User: The target is the Ner winged helix-turn-helix DNA-binding domain-containing protein from Deltaproteobacteria bacterium RIFOXYD12_FULL_56_24: MDNQKPPQKPAERRAWIKYRLELAGYNFAKLSREHGLYRTAAKIALDKPYPRMERAIAEKIGVPPEVIWPERYQPVKQNSKRRRHKQ

The starting design is a 92-residue minibinder: NEEEEKGPPSPADILLRNEYTLLLKAKGPEIIKRYKIIMKLIRKASLRTLKRAQQFAINKTEKNPPKDPDIIKYSHKIGEALYDLIEEREAQ

The predicted pose of the binder on its target:
């Protein structure tokens, strides 16, 4: 149960994701290759928003992507509005 | 957060985004020409520019995935180079 909850501190979350992928028989290079991408593509999702790779990782781990990265899926966290209306 | 660089695009950001867009539309020998220009730009780019270029490339190729095998090949080389450069600088 509790090992199904990803840690939210960045270094701990990265380690948890890698561990859960390894339990599923994957590493980031294999996952990237499965999606026809270069070796490090899936690792980018650890550092920045990448919805396609977030979904791919989440599917293998068995946890929704909004649970792994809640800060990326919150509507009020978007700051794109202030950029769009500035001249 | 390292991914959320603030401020308007710099001249380097604009140049790199334009060259990447030209790569995705290129044909034949123009593909390699654009790739070489892009590689020269990213090798001297600031960390901020590298991170912005990485996000731009992801957004662009997610919206319109390339079909041409040569464009795919060189866009992948650019993606790997961006990742490696960012990782190296952040590890220091």
């Amino acid at each position: 149960m509790d090992n199904q909850k990803p840690p939210q501190k960045p270094a701990e979350r990265r380690a948890w994701i890698k561990y859960r992928l390894e339990l599923a028989g994957y590493n980031f290079a294999k996952l990237s290759r499965e999606h026809g991408l270069y070796r490090t593509a899936a690792k980018i999702a650890l550092d920045k928003p990448y919805p396609r790779m977030e979904r791919a990782i989440a599917e293998k781990i068995g946890v929704p992507p909004e649970v792994i990265w809640p800060e990326r899926y919150q509507p009020v966290k978007q700051n794109s509005k202030r950029r769009r209306h500035k001249q | 957060n390292e991914e959320e660089e603030k401020g308007p695009p710099s001249p380097a950001d604009i140049l790199l985004r334009n060259e990447y867009t030209l790569l995705l539309k290129a044909k034949g020998p123009e593909i390699i020409k654009r790739y070489k220009i892009i590689m020269k730009l990213i090798r001297k780019a600031s960390l901020r520019t590298l991170k912005r270029a990485q996000q731009f490339a992801i957004n662009k190729t997610e919206k319109n995935p390339p079909k041409d095998p040569d464009i795919i090949k060189y866009s992948h080389k650019i993606g790997e180079a961006l990742y490696d450069l960012i990782e190296e600088r952040e590890a220091q």

Where do they meet?

Advisor: The site runs roughly from target G36 to R52, mixing aromatic and hydrophobic side chains with the basic R39, K43, K48 and R52. The binder's helix 3 and the following loop face target I44, K48, Y50 and R52, while helix 4 covers the stretch from L37 to I44. Every structure, gain, loss and neutral effect described here is computed rather than measured.

User: If the binder's G79->S variant were made, would it lose grip on the target?

Advisor: No, its predicted grip stays about the same. G79, in helix 4, only grazes target Y38. Serine makes fuller contact with the ring, to no evident benefit, so the working design keeps glycine.

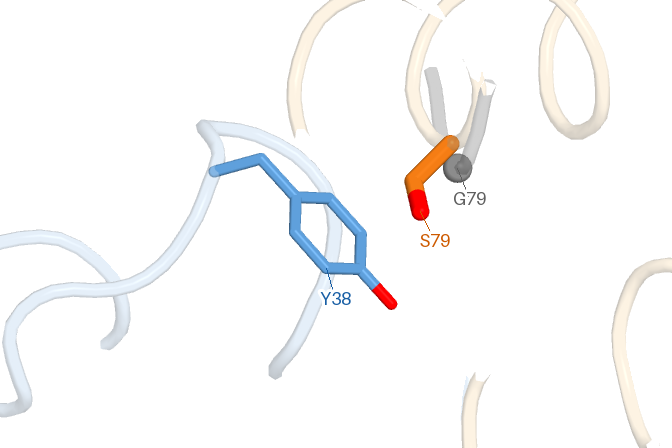
G79->S beside target Y38, with the old side chain gray, the new one orange and target residues blue. These views use one predicted model apiece and draw its polar contacts as dashes; the description keeps to bonds found in a majority of the models.

User: Is E62->D neutral as far as binding goes?

Advisor: No, it is predicted to be beneficial. The binder's loop residue E62 lies against target Y50 and R52, forming a salt bridge with the latter. Aspartate, one carbon shorter, instead touches target P51 and hydrogen bonds to the R52 backbone, which may anchor the loop more snugly. This candidate becomes the working design.

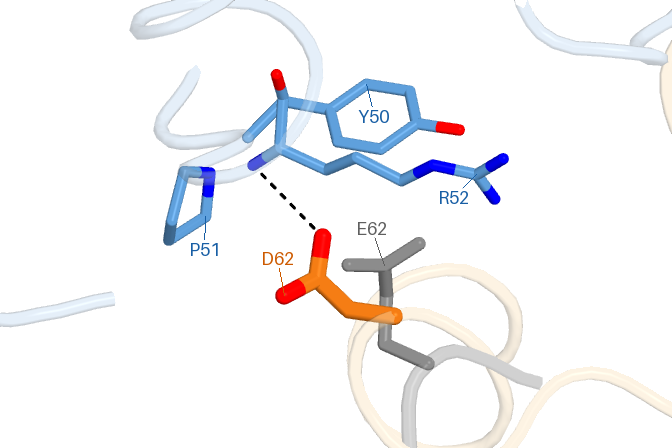
E62->D with target Y50, P51 and R52.

User: Would L23->F make the binder better?

Advisor: Probably not; it looks worse in the prediction, so leucine stays. Neither side chain makes lasting target contact from helix 1, yet binder D62 loses its hydrogen bond to the target R52 backbone. The larger ring may disturb the binder's own packing.

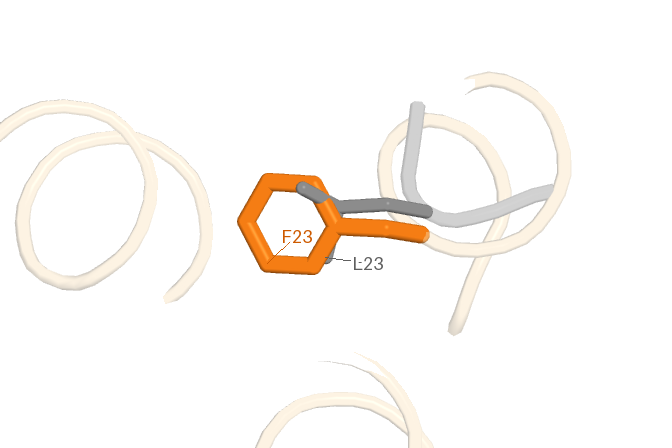
L23->F, with no target residue near enough to draw.

User: Is N59->D harmful or helpful?

Advisor: Helpful, by prediction, and the working design takes it on. This helix 3 position has no persistent target contact before or after, so contacts don't explain the gain. An added negative charge might suit such a basic site.

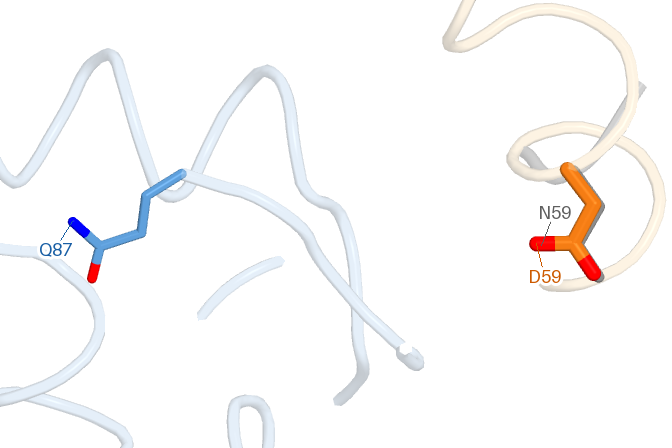
N59->D with target Q87.

User: Where does Q55->L stand relative to the working design?

Advisor: Far behind it in predicted binding. In helix 3, Q55 hydrogen bonds to the backbone of target P49. Leucine cannot, and rests against target K48 instead. The binder shifts, and its K51, Q54 and I58 lose contacts with K48. Binder I58 now reaches target I44 and D62 forms a salt bridge with target R52, apparently too little to compensate.

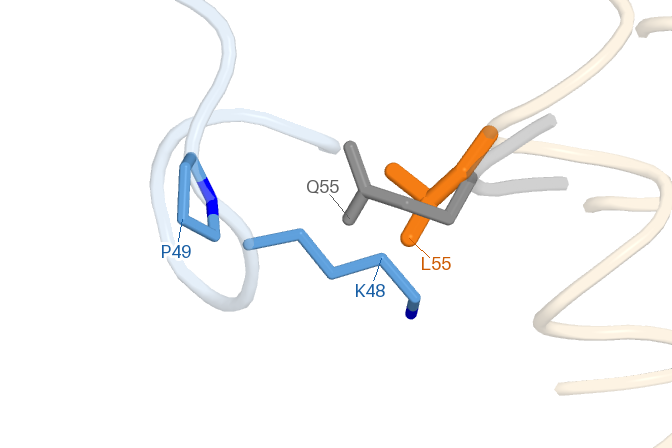
Q55->L with target K48 and P49.

User: What happens to binding when the binder carries E80->Y?

Advisor: Binding is expected to deteriorate sharply. E80, in helix 4, lies against target Y38 and forms a salt bridge with R39. Tyrosine touches both and hydrogen bonds to R39, but carries no charge, and binder Y83 loses contact with target K43. A neutral ring seems a poor exchange for the charge pair.

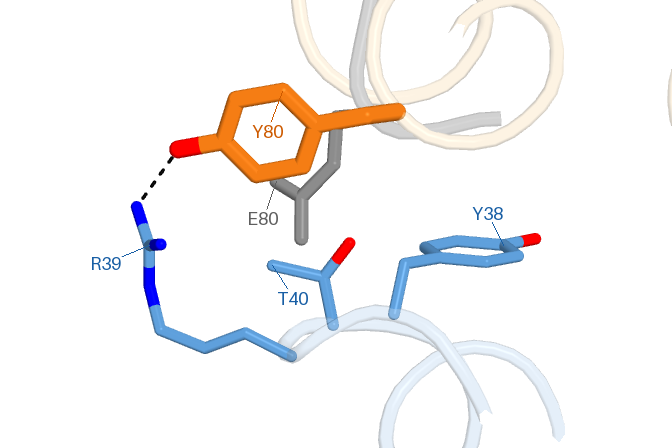
E80->Y with target Y38, R39 and T40.

User: If the Q55->V variant were made, would it lose grip?

Advisor: Yes, its modelled grip loosens greatly. Like leucine, valine touches target K48 and gives up the hydrogen bond to the P49 backbone. The binder again shifts: its K51 and Q54 lose contacts with target K48, and D62 leaves target P51, although I58 gains target I44. Both nonpolar substitutions suggest that glutamine helps hold helix 3 in place.

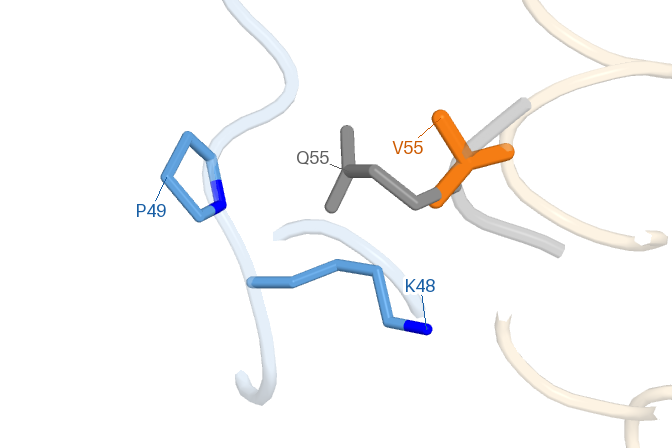
Q55->V with target K48 and P49.

User: Is Y83->H a neutral substitution?

Advisor: No, it is predicted to be strongly detrimental. From helix 4, Y83 spans target T40, K43 and I44, whereas the smaller, more polar histidine reaches only T40. A new salt bridge between binder E87 and target K43 does not appear to replace that broad coverage.

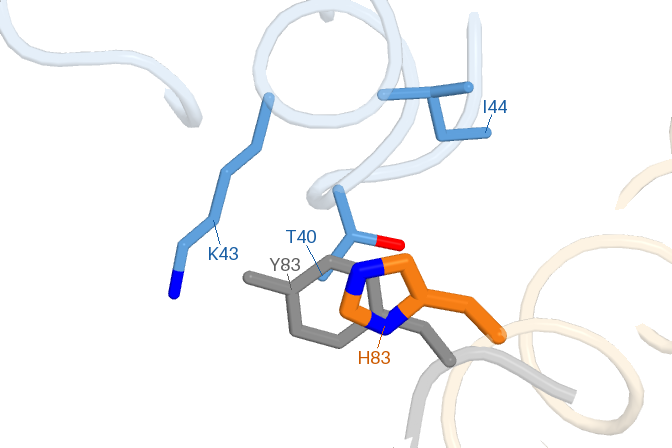
Y83->H with target T40, K43 and I44.

User: Would D62->E make the binder better?

Advisor: Probably not; its computed binding looks much worse. Glutamate recovers contact with target Y50 and the R52 salt bridge, but surrenders the P51 contact and the R52 backbone bond. The binder moves, its Q55 loses the bond to target P49, and I58 trades target K48 for I44. Both acids carry the same charge, so length is the likely issue, at least with binder D59 present.

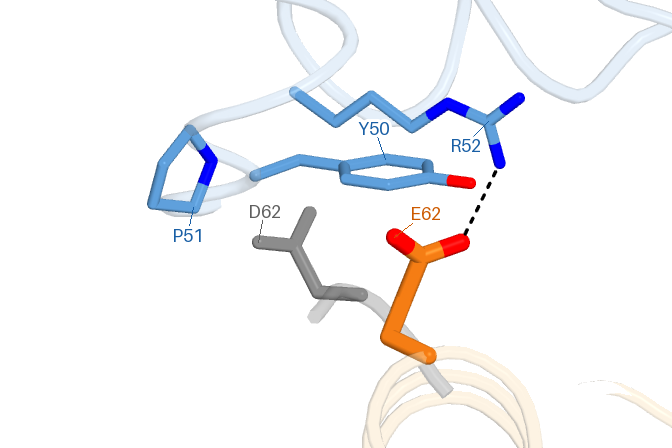
D62->E with target Y50, P51 and R52.

User: Is E2->A harmful or helpful?

Advisor: Neither, according to the prediction. This position lies in the binder's N-terminal loop, where neither residue holds on to the target. The working design still carries just E62->D and N59->D.

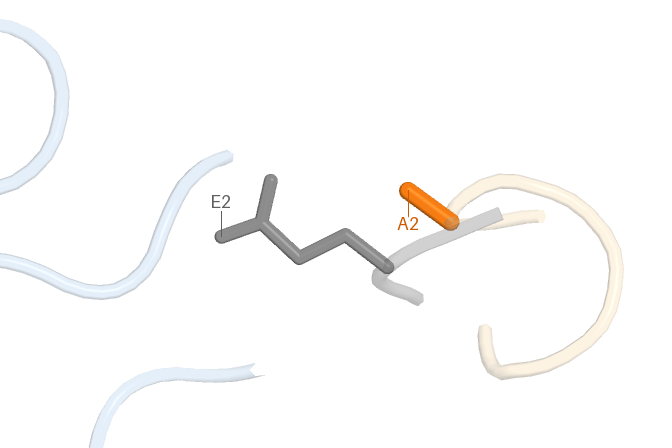
E2->A, with the old binder laid onto the new pose and no target residue near enough to draw.

User: Where does the G79->F candidate stand against the working design?

Advisor: Far behind in predicted binding. Phenylalanine presses against target Y38, which glycine only brushes, so the contacts alone don't explain the loss. Since serine is tolerated, there may be room for a small side chain here but not a bulky ring.

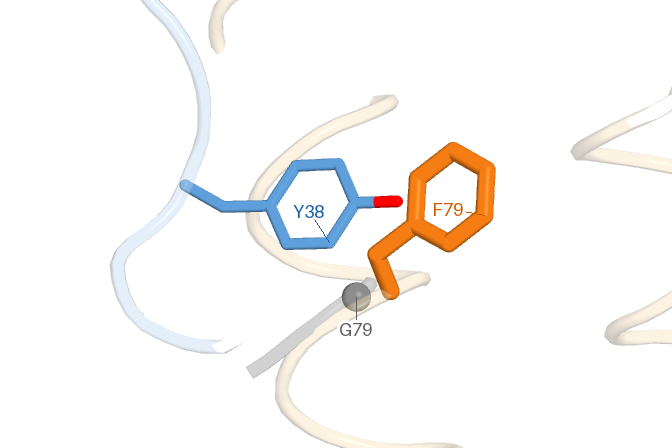
G79->F with target Y38.

User: What happens to binding with Q54->R?

Advisor: Predicted binding deteriorates badly. Q54, in helix 3, sits against target I44 and K48 and hydrogen bonds to K48. With arginine, no reliable bound arrangement emerges, so its contacts are unknown. A long, positive side chain beside that lysine is a plausible cause.

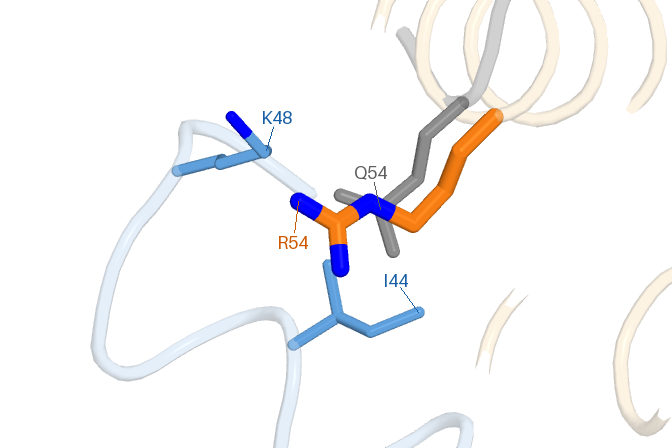
Q54->R with target I44 and K48.

User: If the K51->S variant were made, would it lose grip?

Advisor: No, its grip is predicted to tighten. K51, in helix 3, hydrogen bonds to target K48 through its backbone. Serine also hydrogen bonds to K48, and removes a positive charge that may have repelled it. Although binder I58 loses contact with K48, this candidate becomes the working design.

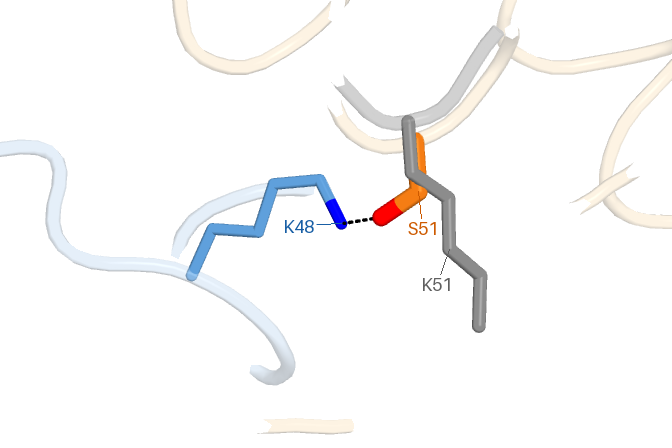
K51->S with target K48.

User: Is I58->Y neutral for binding?

Advisor: No, it is computed to be very detrimental. I58, in helix 3, makes hydrophobic contact with target Y50. The tyrosine variant cannot be placed on the target with any certainty. Its ring may be too large for the space, though no dependable contacts confirm that.

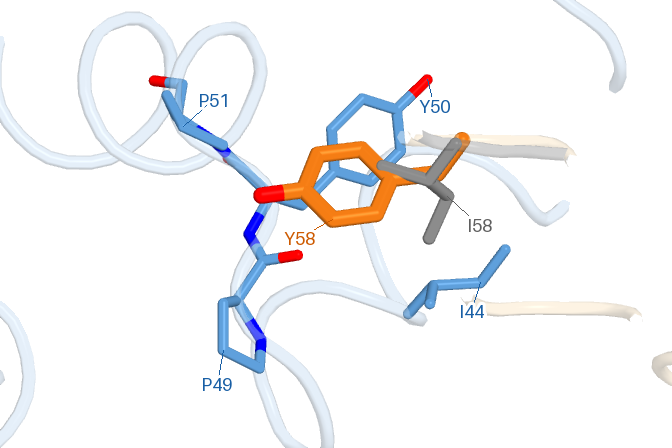
I58->Y laid onto the earlier design's pose, with target I44, P49, Y50 and P51.

User: Would Q54->L make the binder better?

Advisor: Probably not; predicted binding looks about unchanged. Leucine nestles against target I44 and K48 as glutamine does, suggesting that the amide is dispensable in this design. Binder S51 gains a backbone hydrogen bond to K48, while binder Q55 loses contact with it. The working design keeps Q54.

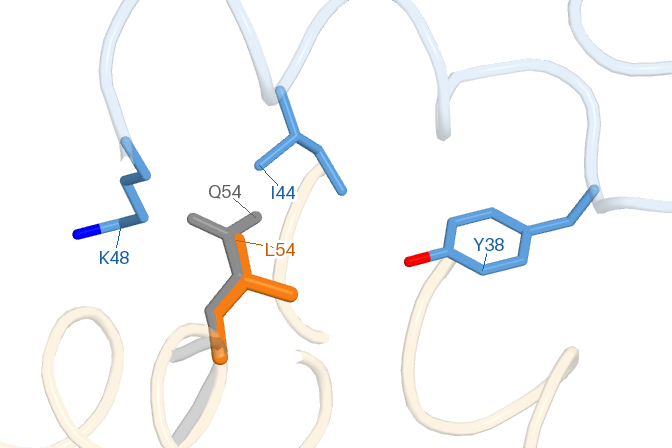
Q54->L with target Y38, I44 and K48.

User: Is Q54->R harmful or helpful now that the binder has S51?

Advisor: Very harmful again, by prediction. Glutamine's contacts with target I44 and K48 give way to a complex too uncertain to interpret. Removing the binder's K51 does not rescue arginine, so repulsion from that neighbour is unlikely to be the whole problem.

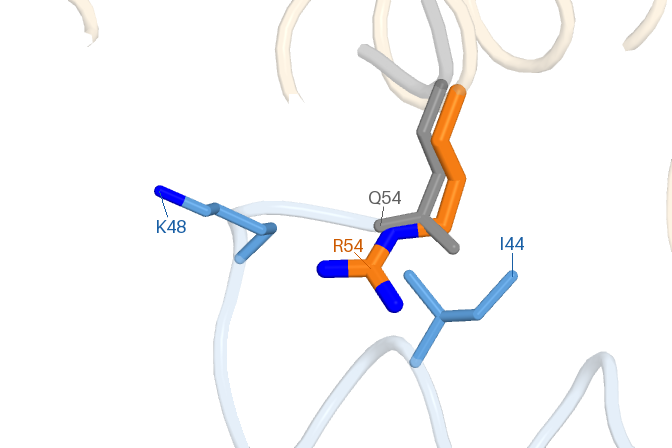
Q54->R with target I44 and K48.

User: Where does Q55->K stand relative to the working design?

Advisor: Behind it in modelled binding. Lysine keeps both glutamine's contact with target K48 and its hydrogen bond to the P49 backbone. However, binder Q54 loses target K48, and D62 loses target P51 and the R52 backbone bond, while I58 gains target I44. The P49 bond alone seems insufficient; lysine's charge or length may unsettle its surroundings.

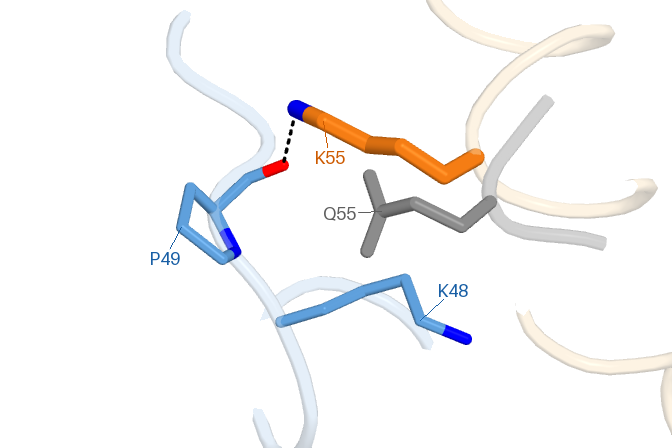
Q55->K with target K48 and P49.

User: Which design is best overall?

Advisor: The one carrying E62->D, N59->D and K51->S. It is predicted to bind far better than the start, with a confidently modelled interface.

Its sequence is: NEEEEKGPPSPADILLRNEYTLLLKAKGPEIIKRYKIIMKLIRKASLRTLSRAQQFAIDKTDKNPPKDPDIIKYSHKIGEALYDLIEEREAQ

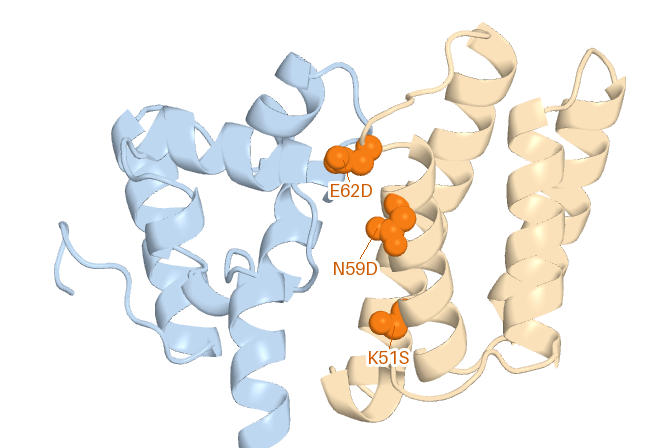
The final complex, with the target pale blue, the binder pale orange and side chains that differ from the start as orange spheres.

User: What does this target want from a binder?

Advisor: Along helix 3 and its loop, the predictions favor compact polar side chains that hydrogen bond to the target: S51 to target K48, Q55 to the target P49 backbone, and D62 to the target R52 backbone. Between them, medium-sized side chains supply the packing, with glutamine or leucine at binder position 54 against target I44 and K48, and I58 against target Y50. Aspartate is favored at binder position 59, perhaps for its charge.

On helix 4, they favor Y83 spread over target T40, K43 and I44, and glycine or serine at 79. Glutamate beats tyrosine at 80, where it contacts target Y38, although its salt bridge to R39 is absent from the final model. Binder H76 touches target L37 and Y38, but no substitution tests it.

The predictions disfavor positive side chains at binder positions 51, 54 and 55, all near target K48. They also disfavor leucine or valine at 55, the longer acid at 62, histidine at 83, and the aromatic rings tried at 23, 58 and 79. An extra contact or salt bridge is no guarantee of a gain; size and fit appear to matter as much as charge.